Shaping a nanobody against a Heliorestis DUF1659 protein

The surface this nanobody covers has two parts: a helix bearing leucines and acidic side chains, and a neighboring strand bearing arginines and a phenylalanine. Both belong to the target, a DUF1659 domain-containing protein from Heliorestis.

Target sequence: MSVNTTTAMSTLRIVVLGQTLDDGTQKIQNRDFRGLKPVASNEDVYEVAHLLASLMDHPLEEVQRLDVNNLVSA

Starting nanobody: QVQLVESGGSLVQPGGSLRLSCAASGRTSGLDIMGWFRQAPGKEREFVAAIDLSGGRTNYADSAKGRFTLSRDNTKNTVYLQMNSLKPDDTAVYYCAALKIYNSGGEELLDAYWGQGTQVTVSS

The two are predicted to dock like this:
Amino acid sequence: MSVNTTTAMSTLRIVVLGQTLDDGTQKIQNRDFRGLKPVASNEDVYEVAHLLASLMDHPLEEVQRLDVNNLVSA
Amino acid sequence: QVQLVESGGSLVQPGGSLRLSCAASGRTSGLDIMGWFRQAPGKEREFVAAIDLSGGRTNYADSAKGRFTLSRDNTKNTVYLQMNSLKPDDTAVYYCAALKIYNSGGEELLDAYWGQGTQVTVSS
Repeated sequence: MSVNTTTAMSTLRIVVLGQTLDDGTQKIQNRDFRGLKPVASNEDVYEVAHLLASLMDHPLEEVQRLDVNNLVSA
Repeated sequence: QVQLVESGGSLVQPGGSLRLSCAASGRTSGLDIMGWFRQAPGKEREFVAAIDLSGGRTNYADSAKGRFTLSRDNTKNTVYLQMNSLKPDDTAVYYCAALKIYNSGGEELLDAYWGQGTQVTVSS
């Protein structure tokens, strides 16, 4: 049996630190943006993340790209 | 669809000023954010400035603060980058970008658009 893959979609995830709680810990907040074209370069995705983050109230901690692949039998 | 057209790139002497424009077509679509990036020869593209189109809030890269001003024209969906006190290090292709953010099915979706770039050269 052989299995092929196709890329279904990509998601931009922006990881930010939220409010500091009473016990001194900080919430981690993820903000996901779906609909990235699978062919978008990592550089383009990172630049989009910078545009989004530049106008957020919380410091940007991390930029992630999540790809979903379909697995199909050949 | 949104098309972005940059203009205003030119050759200027150090210390000079230049105003870049980015005009969006199809503005009935509700753009949320517009901004500028630049890419110097042999370097990676870097963030310059962004504006929230609904509230007018701006943010600038450290290299641009105090010298560049980003503004908008609400009636024509155009943003302007006023660049003052230009230095040779500002030589680059400047790219406009625009984002739409919307919800569908409980998820936030993002459309991104890029212009073709306009060349700025600061030469002594």

Every structure and outcome here comes from calculation rather than experiment. Residues are numbered sequentially along each chain, not by an antibody scheme. Each trial makes substitutions in the running best nanobody, which is replaced only when a variant ranks higher.

1. Problem: In CDR2, Ala50 grazes the target helix, while Asn59 rests on target Ser54 and hydrogen-bonds to its backbone. What comes of Ala50 to Gly with Asn59 to Gly? Solution: Predicted binding is improved, and both substitutions are kept. The hydrogen bond goes, but binder Ile33, Arg45 and Phe47 gain contacts with target Leu51, Asp44 and His50, respectively. Less bulk may let the helix settle closer, though neither glycine can be credited alone.

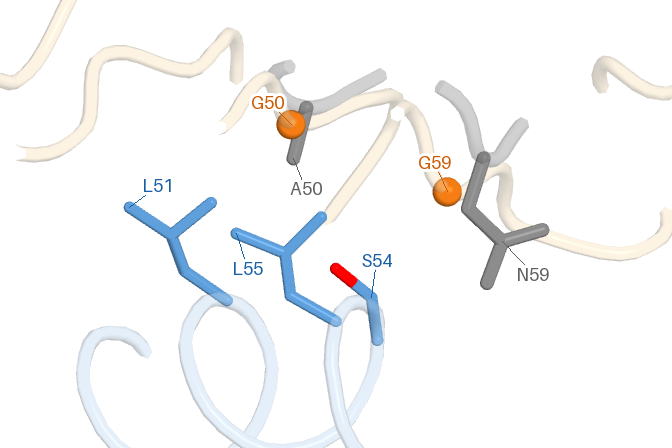
Ala50 to Gly and Asn59 to Gly beside target Leu51, Ser54 and Leu55, with old side chains gray, new ones orange and target residues blue. Dashes in these pictures mark polar contacts in a single prediction; the text follows the consensus of the predictions, so the two can differ.

2. Problem: Ala112, in CDR3, only just reaches target Val48. How does Ala112 to Phe fare? Solution: It ranks higher and joins the running best. The ring lies against target Leu36, Ala40, Asp44 and Val48, and binder Trp114 gains a hydrogen bond to that aspartate. Phenylalanine probably fills a largely nonpolar hollow that alanine leaves empty.

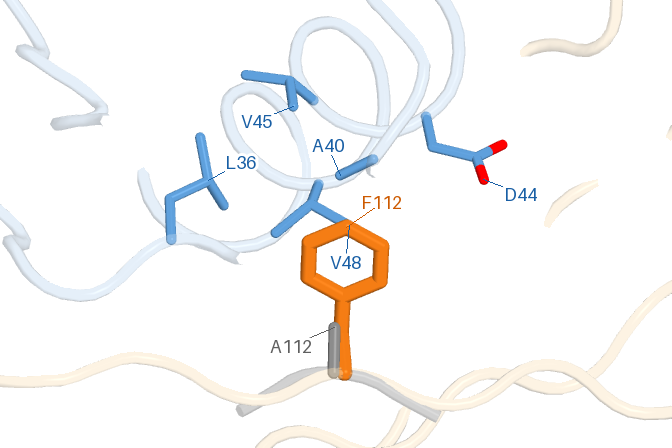
Ala112 to Phe among target Leu36, Ala40, Asp44, Val45 and Val48.

3. Problem: Binder Gly59 skims target Ser54 and Leu55. What does Gly59 to Met do? Solution: It is expected to reduce affinity, so glycine stays. Methionine touches target Ser54, but binder Phe47 loses target His50, and binder Arg57 loses its hydrogen bond to the backbone of target Met56. The long side chain may disturb the fit nearby.

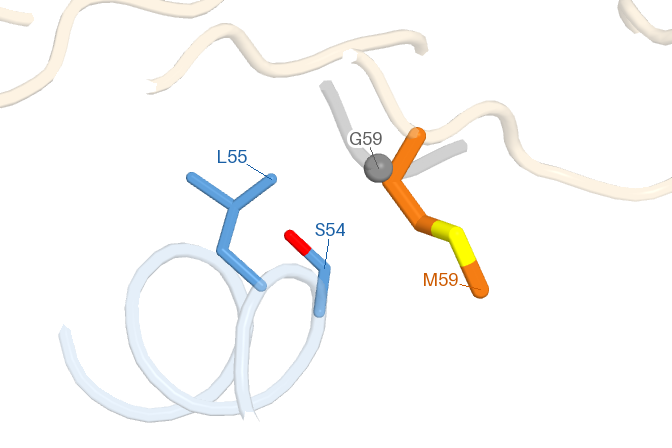
Gly59 to Met beside target Ser54 and Leu55.

4. Problem: Binder Gly50 lightly touches target Leu51 and Leu55, and Leu109, in CDR3, leans on target Arg34. What follows from Gly50 to Gln with Leu109 to Met? Solution: The pair ranks far lower. Met109 keeps the arginine contact. Gln50 presses against target Leu51 and Ser54, while binder Arg57 loses both its hydrogen bonds to the target backbone. Crowding at position 50 is plausible, although this trial does not isolate it.

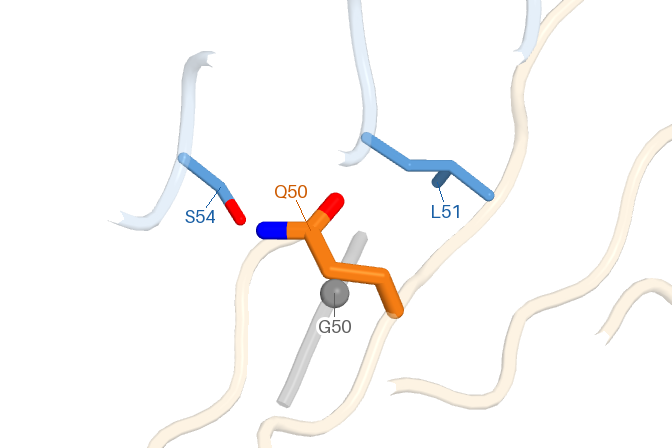
Gly50 to Gln beside target Leu51 and Ser54.

5. Problem: Binder Gly59 has little contact with the helix, and Glu107, in CDR3, forms a salt bridge with target Arg34. What about Gly59 to Asn with Glu107 to Gln? Solution: Predicted binding is essentially unchanged, and the running best stands. Asn59 recovers its hydrogen bond to target Ser54, and Gln107 hydrogen-bonds to target Arg34. Either both substitutions matter little or their effects cancel.

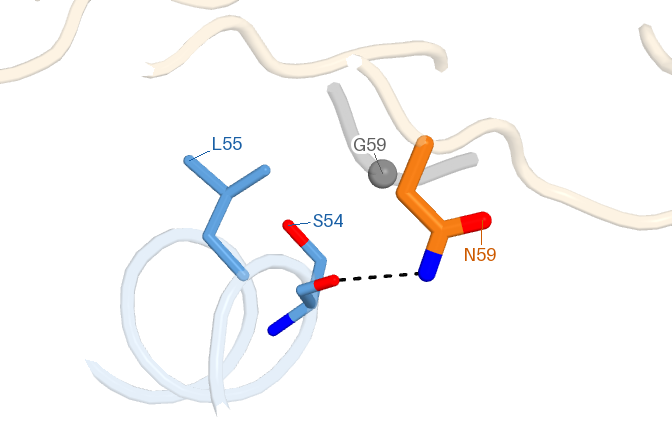
Gly59 to Asn beside target Ser54 and Leu55.

6. Problem: Glu108, in CDR3, forms a salt bridge with target Arg31, and binder Phe112 fills the hollow by target Val48. How do Glu108 to Lys and Phe112 to Val fare together? Solution: They are disfavored by the calculation. Lys108 keeps the backbone hydrogen bond to target Arg34 but loses the salt bridge, and Val112 reaches only target Val48. Charge reversal and lost packing could both contribute.

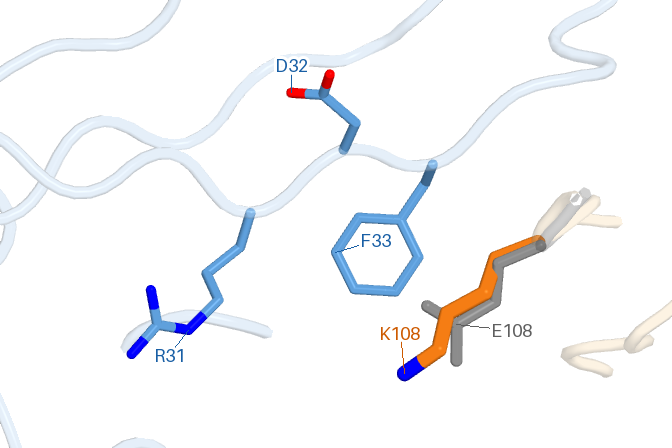
Glu108 to Lys beside target Arg31, Asp32 and Phe33.

7. Problem: Arg57, in CDR2, pairs with target Asp57 and hydrogen-bonds to the backbone of target Leu55 and Met56, while binder Phe112 occupies its hollow. What happens with Arg57 to Lys and Phe112 to Tyr? Solution: The variant ranks about level and is not kept. Lysine retains the salt bridge and one hydrogen bond. Tyrosine preserves most of the ring's packing and hydrogen-bonds to target Asp44. Each seems to conserve the chemistry of its predecessor.

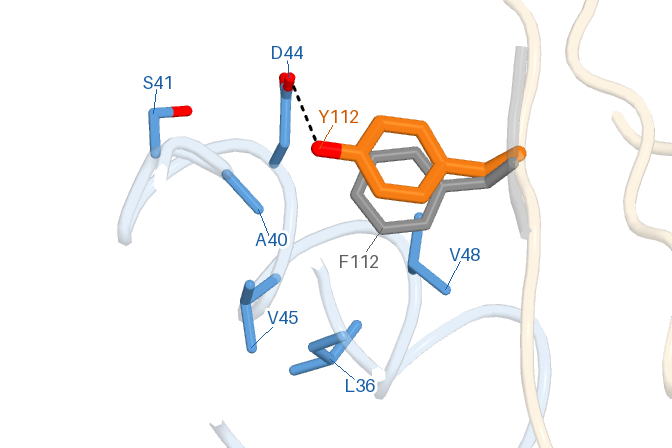
Phe112 to Tyr among target Leu36, Ala40, Asp44 and Val48.

8. Problem: In CDR3, Leu99 nestles against target Val48, Leu51 and Leu52, while Leu110 touches target Phe33 and shares a backbone hydrogen bond with target Arg34. What is the effect of Leu99 to Phe with Leu110 to Ile? Solution: Predicted binding is sharply reduced. Phe99 loses target Leu52, and Ile110 loses the backbone bond. Both remain hydrophobic, so shape is the likely issue: a ring may fit the helix poorly, and branching near the backbone may upset the strand pairing.

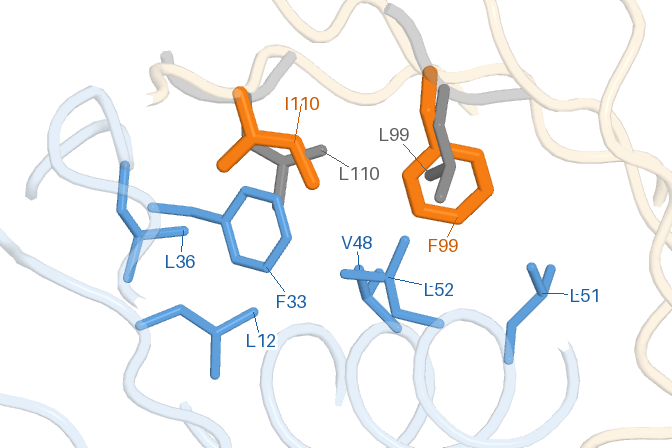
Leu99 to Phe and Leu110 to Ile among target Phe33, Leu36, Val48, Leu51 and Leu52.

9. Problem: Binder Gly50 brushes target Leu51 and Leu55, and binder Leu99 sits on the helix's nonpolar face. Where do Gly50 to Ala and Leu99 to Asn lead? Solution: The design ranks lower. Ala50 contacts both target leucines, but binder Arg57 loses its bond to target Met56, and Asn99 scarcely reaches the helix. A polar amide is probably a poor cover for this oily patch, though the alanine may share the cost.

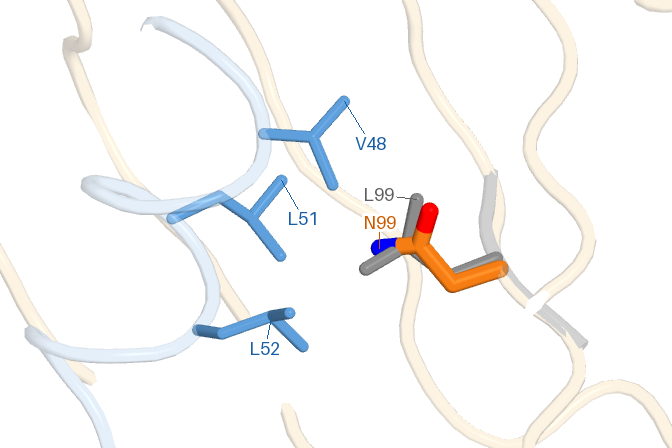
Leu99 to Asn beside target Val48, Leu51 and Leu52.

10. Problem: Binder Gly59 grazes target Ser54, and binder Phe112 contacts target Leu36, Ala40, Asp44 and Val48. What results from Gly59 to Asn with Phe112 to Glu? Solution: The pair is expected to reduce affinity. Asn59 again bonds to target Ser54. Glu112 gains a salt bridge and hydrogen bonds with target Lys37 but leaves target Ala40 and Asp44. The new polar links apparently do not repay the lost aromatic packing.

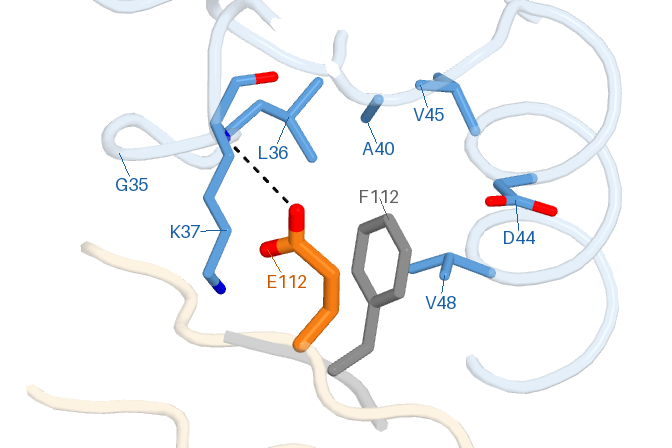
Phe112 to Glu among target Leu36, Lys37, Ala40, Asp44 and Val48.

11. Problem: Binder Gly50 faces target Leu51 and Leu55, and binder Phe112 lies against target Asp44 and Val48. What if Gly50 to Arg accompanies Phe112 to Glu? Solution: This is strongly disfavored by the calculation. No reliable bound arrangement emerges, so there are no contacts to interpret. Since the Glu112 variant in trial 10 still docks, the bulky arginine is the likelier cause.

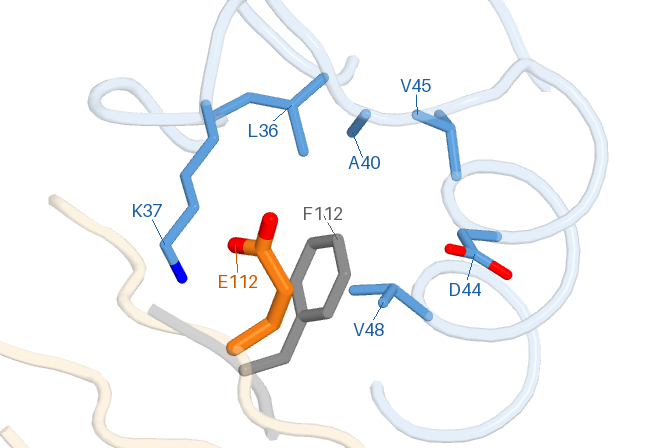
Phe112 to Glu with target Leu36, Lys37, Ala40, Asp44 and Val48.

12. Problem: With no side chain, binder Gly50 hardly meets target Leu51 and Leu55. How does Gly50 to Pro compare? Solution: Predicted binding is reduced. Proline touches both leucines, but binder Ile33 and Leu99 lose target Leu51, and binder Arg57 loses its bond to target Met56. Contact gained here seems to come at the neighbors' expense, and proline may also strain the backbone.

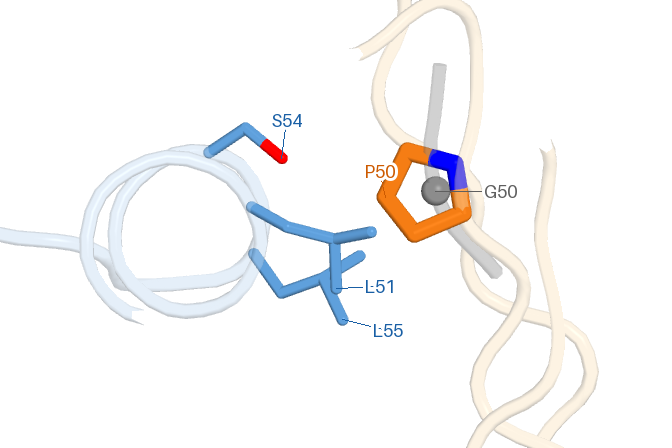
Gly50 to Pro beside target Leu51, Ser54 and Leu55.

13. Problem: Binder Arg57 holds target Asp57 and the adjacent backbone, while binder Leu109 rests on target Arg34. What do Arg57 to Ile and Leu109 to Val change? Solution: The ranking hardly moves, and neither is kept. Ile57 gives up the salt bridge and hydrogen bonds, Val109 shifts to target Gly35, and binder Glu107 loses its salt bridge too. These polar links may be worth little, perhaps because water competes for them.

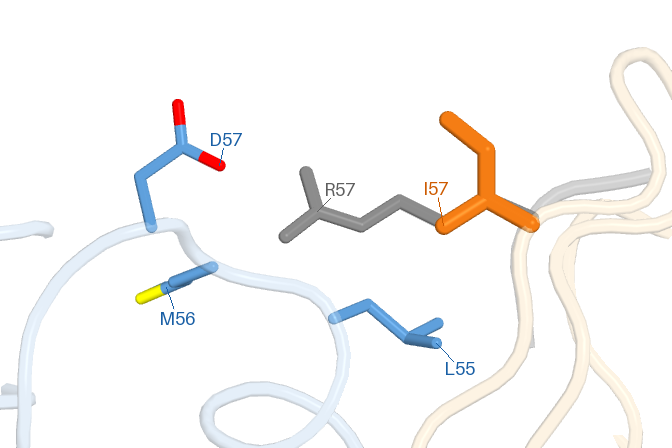
Arg57 to Ile beside target Leu55, Met56 and Asp57.

14. Problem: Gly55, in CDR2, has no lasting target contact, whereas binder Phe112 touches target Asp44 and its nonpolar neighbors. How does Gly55 to Asp with Phe112 to Asp rank? Solution: It ranks lower. Asp55 stays out of contact. Asp112 keeps only the packing against target Val48 and puts a negative charge near target Asp44, which loses its hydrogen bond from binder Trp114. Repulsion and an emptier hollow are likely reasons.

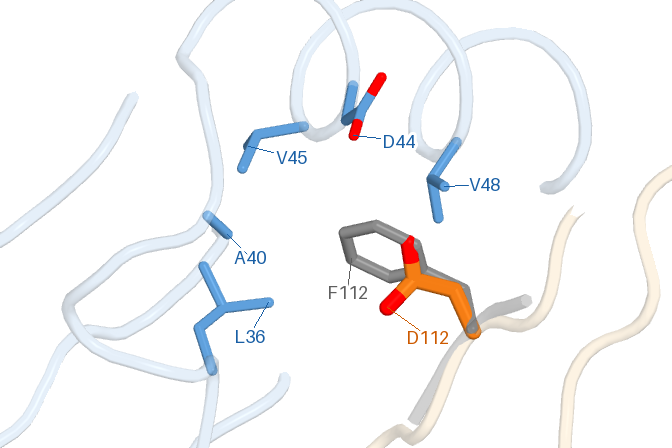
Phe112 to Asp among target Leu36, Ala40, Asp44, Val45 and Val48.

15. Problem: Binder Gly50 sits just within reach of target Leu51 and Leu55. What does Gly50 to Leu bring? Solution: It is expected to reduce affinity greatly, and the complex cannot be modelled with confidence. Leucine matches its neighbors chemically, so this lone substitution suggests a lack of room.

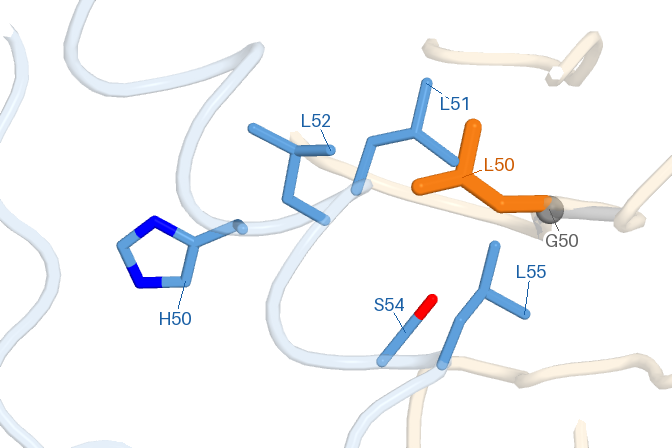
Gly50 to Leu, laid onto the earlier design's pose, beside target His50, Leu51, Leu52, Ser54 and Leu55.

16. Problem: Binder Glu107 and Leu109 both lie against target Arg34, the glutamate forming a salt bridge. What comes of Glu107 to Arg with Leu109 to His? Solution: The pair is favored by the calculation and is kept. Both new side chains touch target Arg34, but the salt bridge gives way to two positive charges close together. The contacts do not explain the gain, and neither substitution is tested alone.

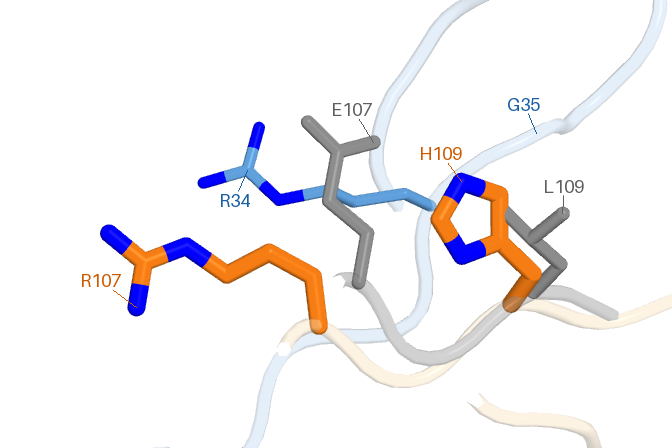
Glu107 to Arg and Leu109 to His beside target Arg34 and Gly35.

The best design overall combines Ala50 to Gly, Asn59 to Gly, Glu107 to Arg, Leu109 to His and Ala112 to Phe. It ranks far higher than the start, with moderate confidence in its predicted interface.

Final nanobody: QVQLVESGGSLVQPGGSLRLSCAASGRTSGLDIMGWFRQAPGKEREFVAGIDLSGGRTGYADSAKGRFTLSRDNTKNTVYLQMNSLKPDDTAVYYCAALKIYNSGGREHLDFYWGQGTQVTVSS

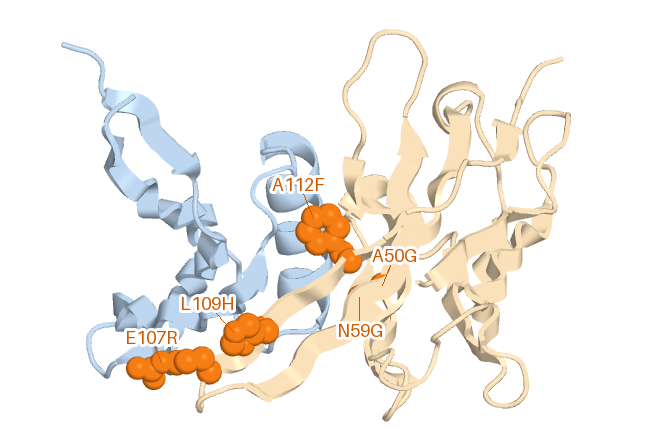
The final complex, with the target pale blue, the binder pale orange and side chains that differ from the start as orange spheres.

The predictions favor a binder that fits closely over the target's nonpolar helix face. That means glycine at binder position 50, leucine at 99, and an aromatic ring, phenylalanine or apparently tyrosine, at 112. Glycine suits position 59, where asparagine seems tolerable. Binder Ile33, Phe37, Arg45, Phe47 and Trp114 complete the modelled grip on the helix, though none is varied.

Along the target strand, the favored designs keep binder Glu108 and Leu110, both paired with the backbone of target Arg34. Binder positions 57, 107 and 109 accept more varied chemistry, and the salt bridges from 57 and 107 appear dispensable.

Above all, the predictions argue against bulk at binder position 50. They also disfavor proline there and methionine at 59. On the evidence of paired substitutions, small or acidic residues at 112, phenylalanine or asparagine at 99, lysine at 108 and isoleucine at 110 are best avoided too.